Biochemist: The target is alkaline shock protein: MEIEIAKTVLYDIACTALDRVEGLEVANAPIKVGEVLKGNNRSARRPKALKVTREGDSVTFDIGVNVEYGRNLVTLSQSVQRTITENVELMTGLKVRSVNVSVQGLNLPKGA

The starting minibinder, 66 residues long, is: MPIRMILFLPGVYIPAYIVNGVARYRTAKSLEEAKKYPYPDGEEVSLEEAQRVFDEAIDRAIAALQ

Where do they meet?

Structural biologist: The binder's first strand pairs with a target strand at V101 and V103, while its second helix covers target Y69, L73, V74 and L106. Every structure and outcome here is a computed prediction rather than a laboratory measurement.

Biochemist: Should the binder changes I58→V and I62→L go into affinity maturation?

Structural biologist: No, they are predicted to undermine binding severely. Both helix isoleucines rest against target Y69 and L106, and I58 also reaches L73. The variant has no reliable placement. Reshaping this hydrophobic patch may spoil its fit, though neither change can be blamed alone.

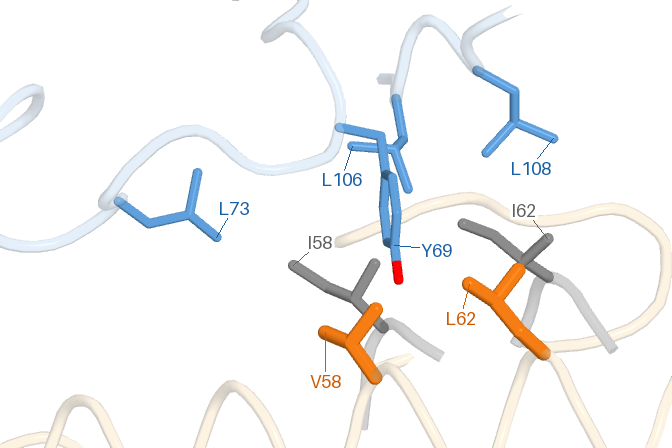
Binder I58→V and I62→L, with old side chains gray, new ones orange, and target Y69, L73, L106 and L108 blue. Only one of the repeated predictions is pictured each time, with dashes for its possible hydrogen bonds; only those that persist from model to model count as bonds in the text.

Biochemist: Is R4→L a gain, a loss or neutral?

Structural biologist: A large predicted loss. This strand arginine hydrogen-bonds to target N100, and its backbone pairs with V101. Without a trustworthy variant structure, it is unclear whether removing arginine or introducing leucine does the harm.

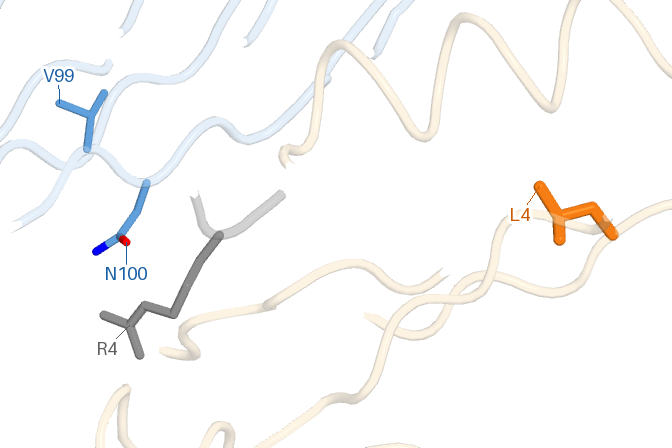
R4→L, overlaid on the earlier pose, beside target V99 and N100.

Biochemist: Would M1→E with A50→Y tighten or loosen the grip?

Structural biologist: Loosen it, the prediction says. Binder M1 lies against target Q81, T85 and V96, while A50, in the second helix, grazes V74. Either the new charge or the added bulk could be responsible, but the variant's position is too uncertain to tell.

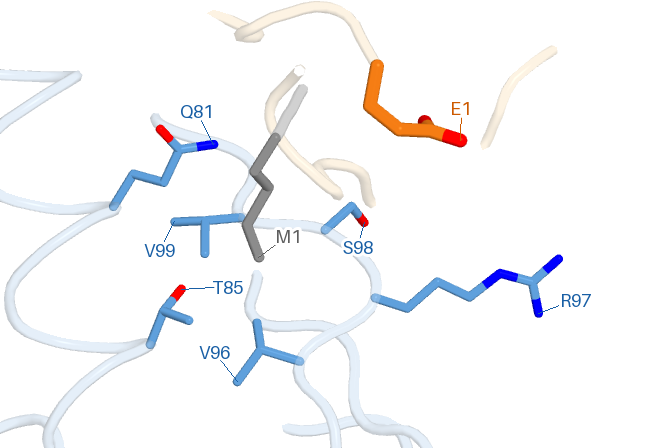
M1→E, overlaid on the earlier pose, near target Q81, T85 and V96.

Biochemist: Does R4→P with L9→M bind more tightly or loosely than the incumbent, the best design so far?

Structural biologist: Far more loosely, as modelled. Proline lacks the backbone amide hydrogen used in strand pairing, so it may disrupt the link to target V101. Binder L9's fit against target G105 and L106 could also suffer.

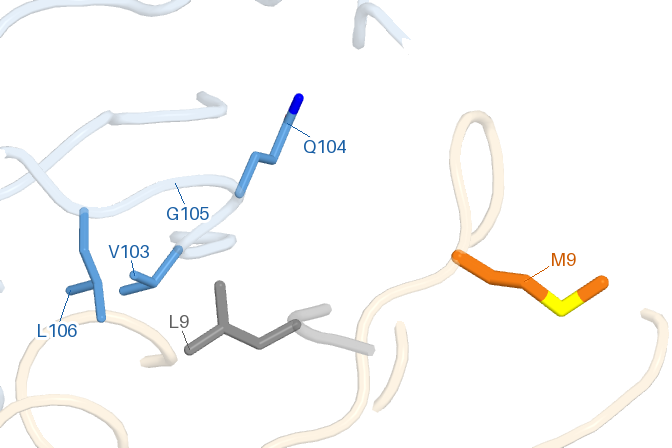
L9→M, overlaid on the earlier pose, beside target G105 and L106.

Biochemist: Is L47→F worth carrying forward?

Structural biologist: No, predicted binding weakens. This helix leucine meets target V74. Phenylalanine is also hydrophobic, but its broad, rigid ring may not fit there.

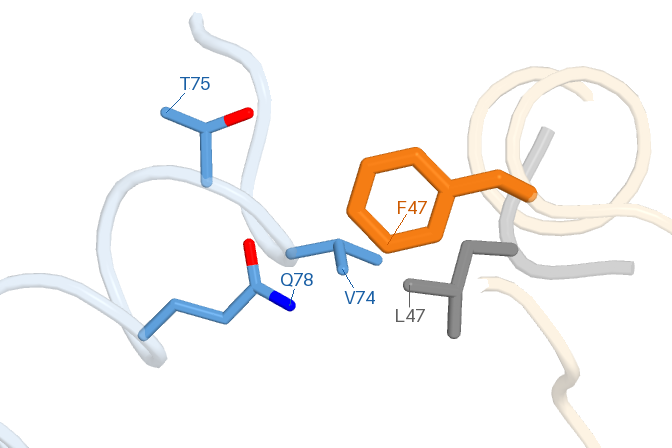
L47→F near target V74, T75 and Q78.

Biochemist: How would you label L9→H with Q51→W?

Structural biologist: A computed loss. Histidine brings polarity where leucine touches target G105 and L106, and tryptophan brings bulk where the helix glutamine touches target N72. This round cannot separate the two.

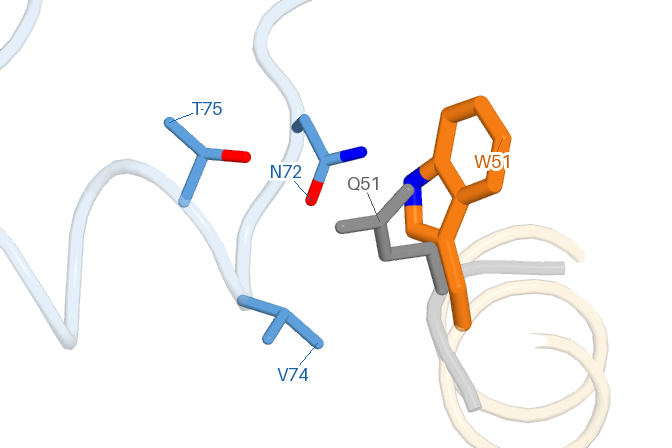
Q51→W near target N72, V74 and T75.

Biochemist: Would Q51→I alone tighten or loosen the hold?

Structural biologist: It is expected to loosen it. No dependable arrangement emerges, but I infer that flexible, polar glutamine suits target N72 better than a branched hydrocarbon does.

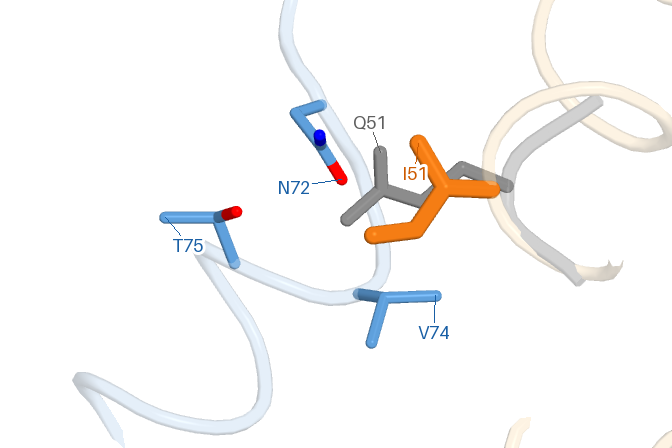
Q51→I beside target N72, V74 and T75.

Biochemist: Does I58→K bind more tightly or loosely than the incumbent?

Structural biologist: Much more loosely, by prediction. Isoleucine nestles among target Y69, L73 and L106, where burying a charged lysine would probably be costly.

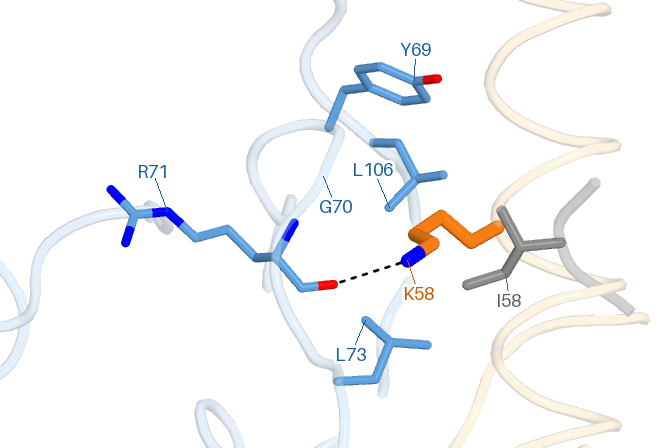
I58→K among target Y69, L73 and L106.

Biochemist: Should P2→E and F8→E go forward?

Structural biologist: They are optional, with predicted binding about unchanged, so the incumbent stays. Binder position 2, in the opening loop, keeps its backbone hydrogen bond to target Q81. On the binder strand, E8 trades packing against target S102 for a hydrogen bond, still touching Q104 and pairing with V103. Those polar neighbours seem to accept either chemistry.

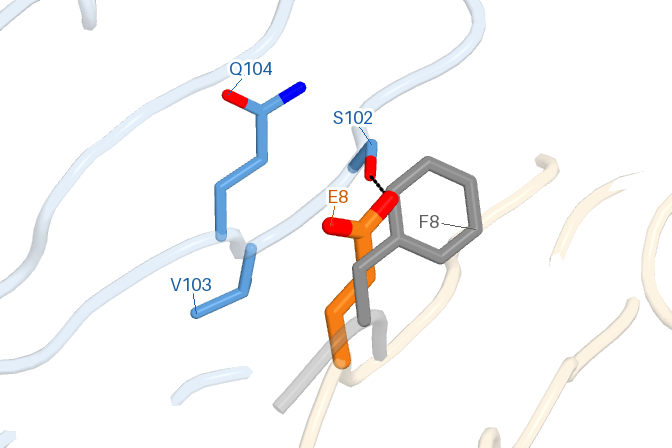
F8→E beside target S102, V103 and Q104.

Biochemist: Gain, loss or neutral for D55→E with I62→V?

Structural biologist: Neutral in the prediction, and neither is kept. Helix position 55 gives up a glancing contact with target R71. The shorter valine retains target Y69 but no longer reaches L106, which appears tolerable.

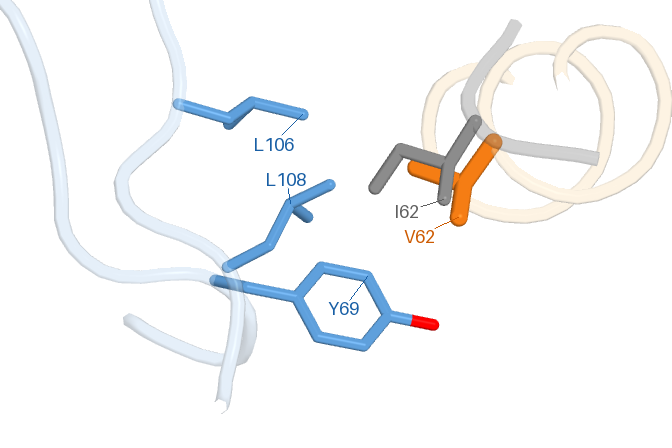
I62→V near target Y69, L106 and L108.

Biochemist: Would F8→Y tighten or loosen the grip?

Structural biologist: Likely neither, as computed, so phenylalanine stays. Tyrosine only brushes target V103, without the earlier backbone bond or the packing against S102 and Q104. The contacts don't explain why that costs so little.

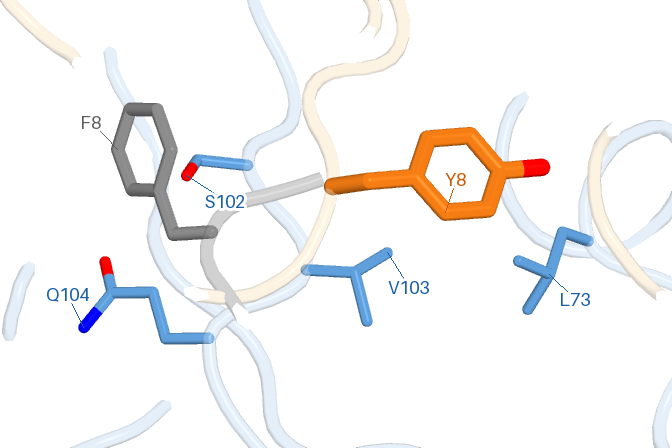
F8→Y beside target S102, V103 and Q104.

Biochemist: How does L9→H with I62→W compare with the incumbent?

Structural biologist: It is predicted to bind far more loosely. Tryptophan may crowd target Y69 and L106, while histidine again replaces the leucine beside L106. Both histidine variants fare poorly, but each carries another change.

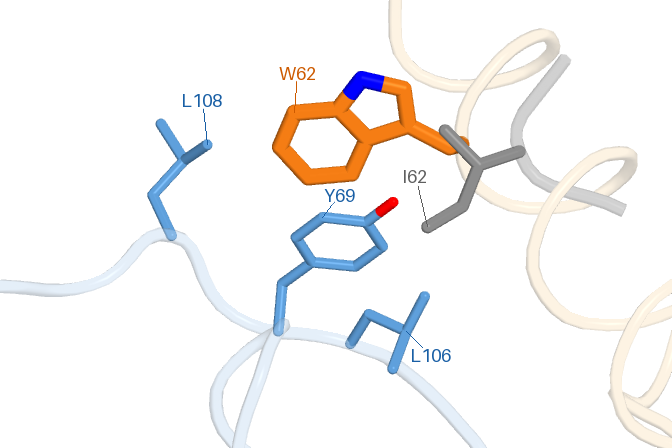
I62→W near target Y69, L106 and L108.

Biochemist: Do M1→Q and I6→Y belong in affinity maturation?

Structural biologist: Yes, they boost predicted binding, and this becomes the incumbent. Binder Y6 keeps the backbone bonds to target V101 and V103 and adds packing against S102. Binder Q1 retains target Q81 but sheds methionine's packing against T85 and V96, and binder F8 leaves target Q104. An aromatic ring lying across the paired strands may help, but the credit belongs to the pair.

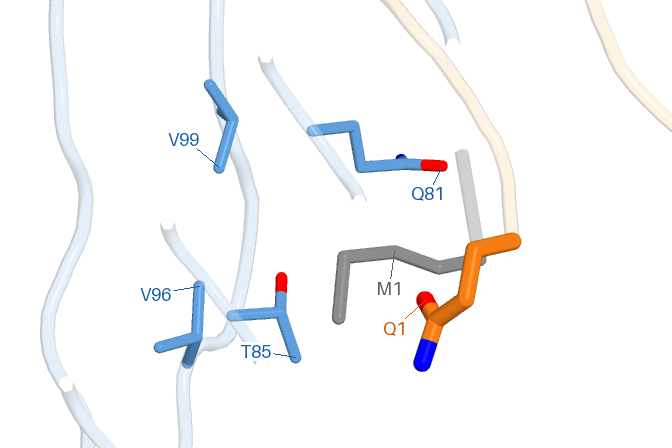
M1→Q near target Q81, T85 and V96.

Biochemist: On that background, what label does L7→K get?

Structural biologist: A large modelled loss. This strand leucine sits against target L73 and V103, whose nonpolar side chains presumably offer nothing to offset lysine's charge.

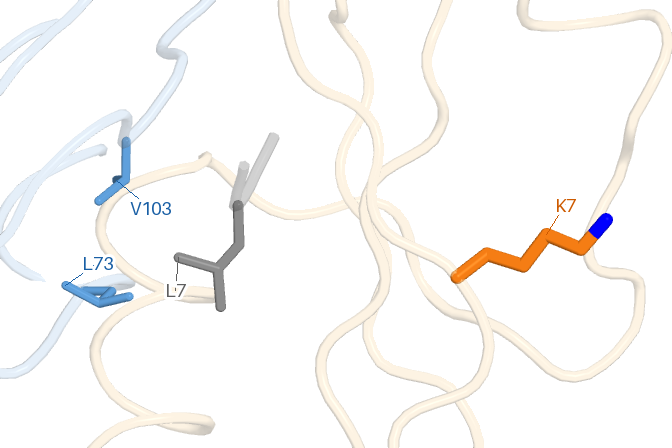
L7→K, overlaid on the earlier pose, beside target L73 and V103.

Biochemist: Would I3→L tighten or loosen the hold?

Structural biologist: Tighten it greatly, by prediction, so it is kept. Leucine touches the same target helix residues, S77, Q78 and Q81, while nearby binder M5 gains contact with target V101. Moving the side-chain branch outward may let the strand settle better, though the contacts hardly explain so large an effect.

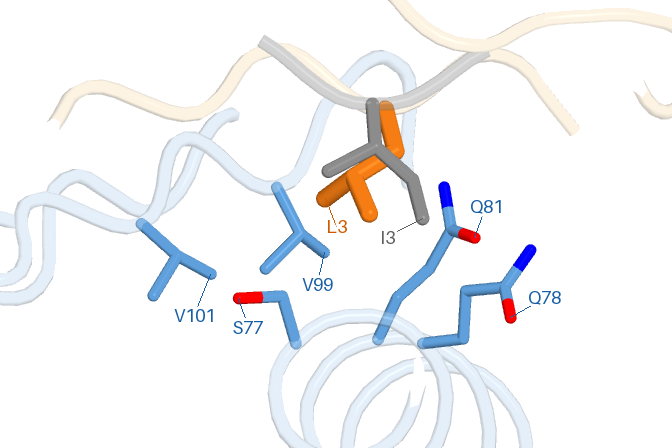
I3→L against target S77, Q78 and Q81.

Biochemist: Does adding R4→T and L31→E make binding tighter or looser?

Structural biologist: Tighter, as modelled, and both join the incumbent. Threonine keeps the backbone pairing with target V101 but drops arginine's contacts with N100, so those appear dispensable. Binder M5 now reaches target V74, and binder F8 settles against target S102 and Q104. Threonine favors strands, which may help. Position 31, in the binder's first helix, has no steady target contact before or after, but could contribute indirectly.

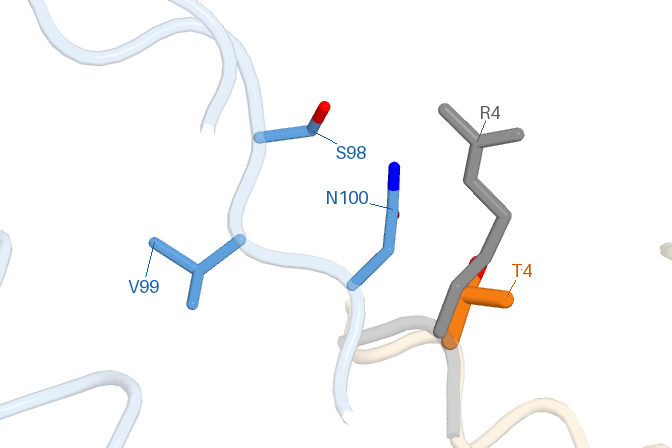
R4→T beside target S98, V99 and N100.

Biochemist: Should Q1→N and L9→Q go forward?

Structural biologist: No, expected binding falls sharply. In the incumbent, Q1 touches target Q81 and hydrogen-bonds to T85, which the shorter asparagine might miss. Replacing binder L9 also removes a hydrophobic partner for target G105 and L106. Either could matter.

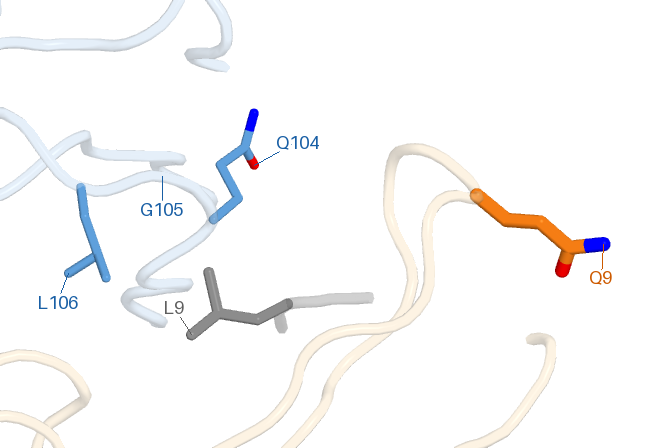
L9→Q, overlaid on the earlier pose, near target Q104, G105 and L106.

Biochemist: Is L47→W with I58→W a gain, a loss or neutral?

Structural biologist: A large predicted loss, with no credible docking. The original helix side chains cover target V74 and the cluster of Y69, L73 and L106. Two tryptophans probably overfill that space.

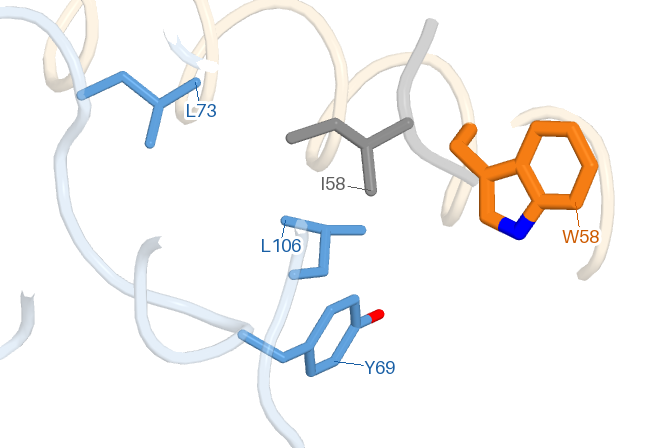
I58→W, overlaid on the earlier pose, among target Y69, L73 and L106.

Biochemist: Which design comes out best overall?

Structural biologist: The one carrying M1→Q, I3→L, R4→T, I6→Y and L31→E, predicted to bind far better than the start: QPLTMYLFLPGVYIPAYIVNGVARYRTAKSEEEAKKYPYPDGEEVSLEEAQRVFDEAIDRAIAALQ

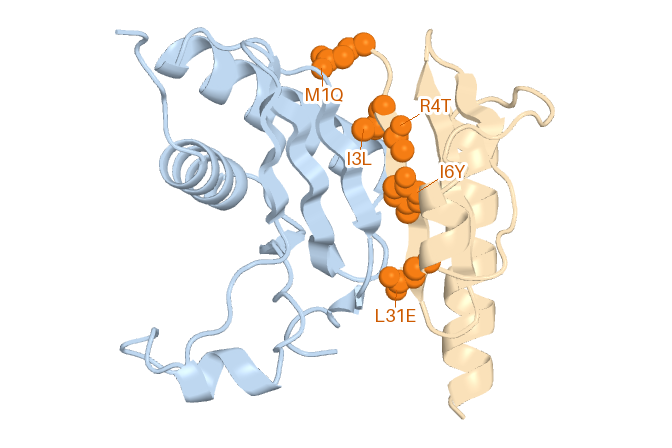
The final complex, with target pale blue, binder pale orange and side chains that differ from the start as orange spheres.

Biochemist: What does this target want from a binder?

Structural biologist: The predictions favor a strand whose backbone at positions 4, 6 and 8 pairs with target V101 and V103. Along it, they favor leucine at 3 against the target helix and hydrophobic M5, L7 and L9. Threonine at 4 and tyrosine at 6 do well, each alongside another change, while position 8 accepts an aromatic ring or glutamate.

On the binder helix, they favor moderately sized aliphatic residues at 47, 58 and 62, which join F54 in covering target Y69, L73, V74 and L106. Polar residues complete the fit in the best design: binder Q51 hydrogen-bonds to the target backbone at L73 and V74, and binder D59 to target Y69.

They disfavor lysine at binder positions 7 and 58, leucine at 4, phenylalanine at 47 and isoleucine at 51. Proline in the strand, tryptophan on the helix face and replacements for L9 also look risky, though that evidence comes only from paired changes.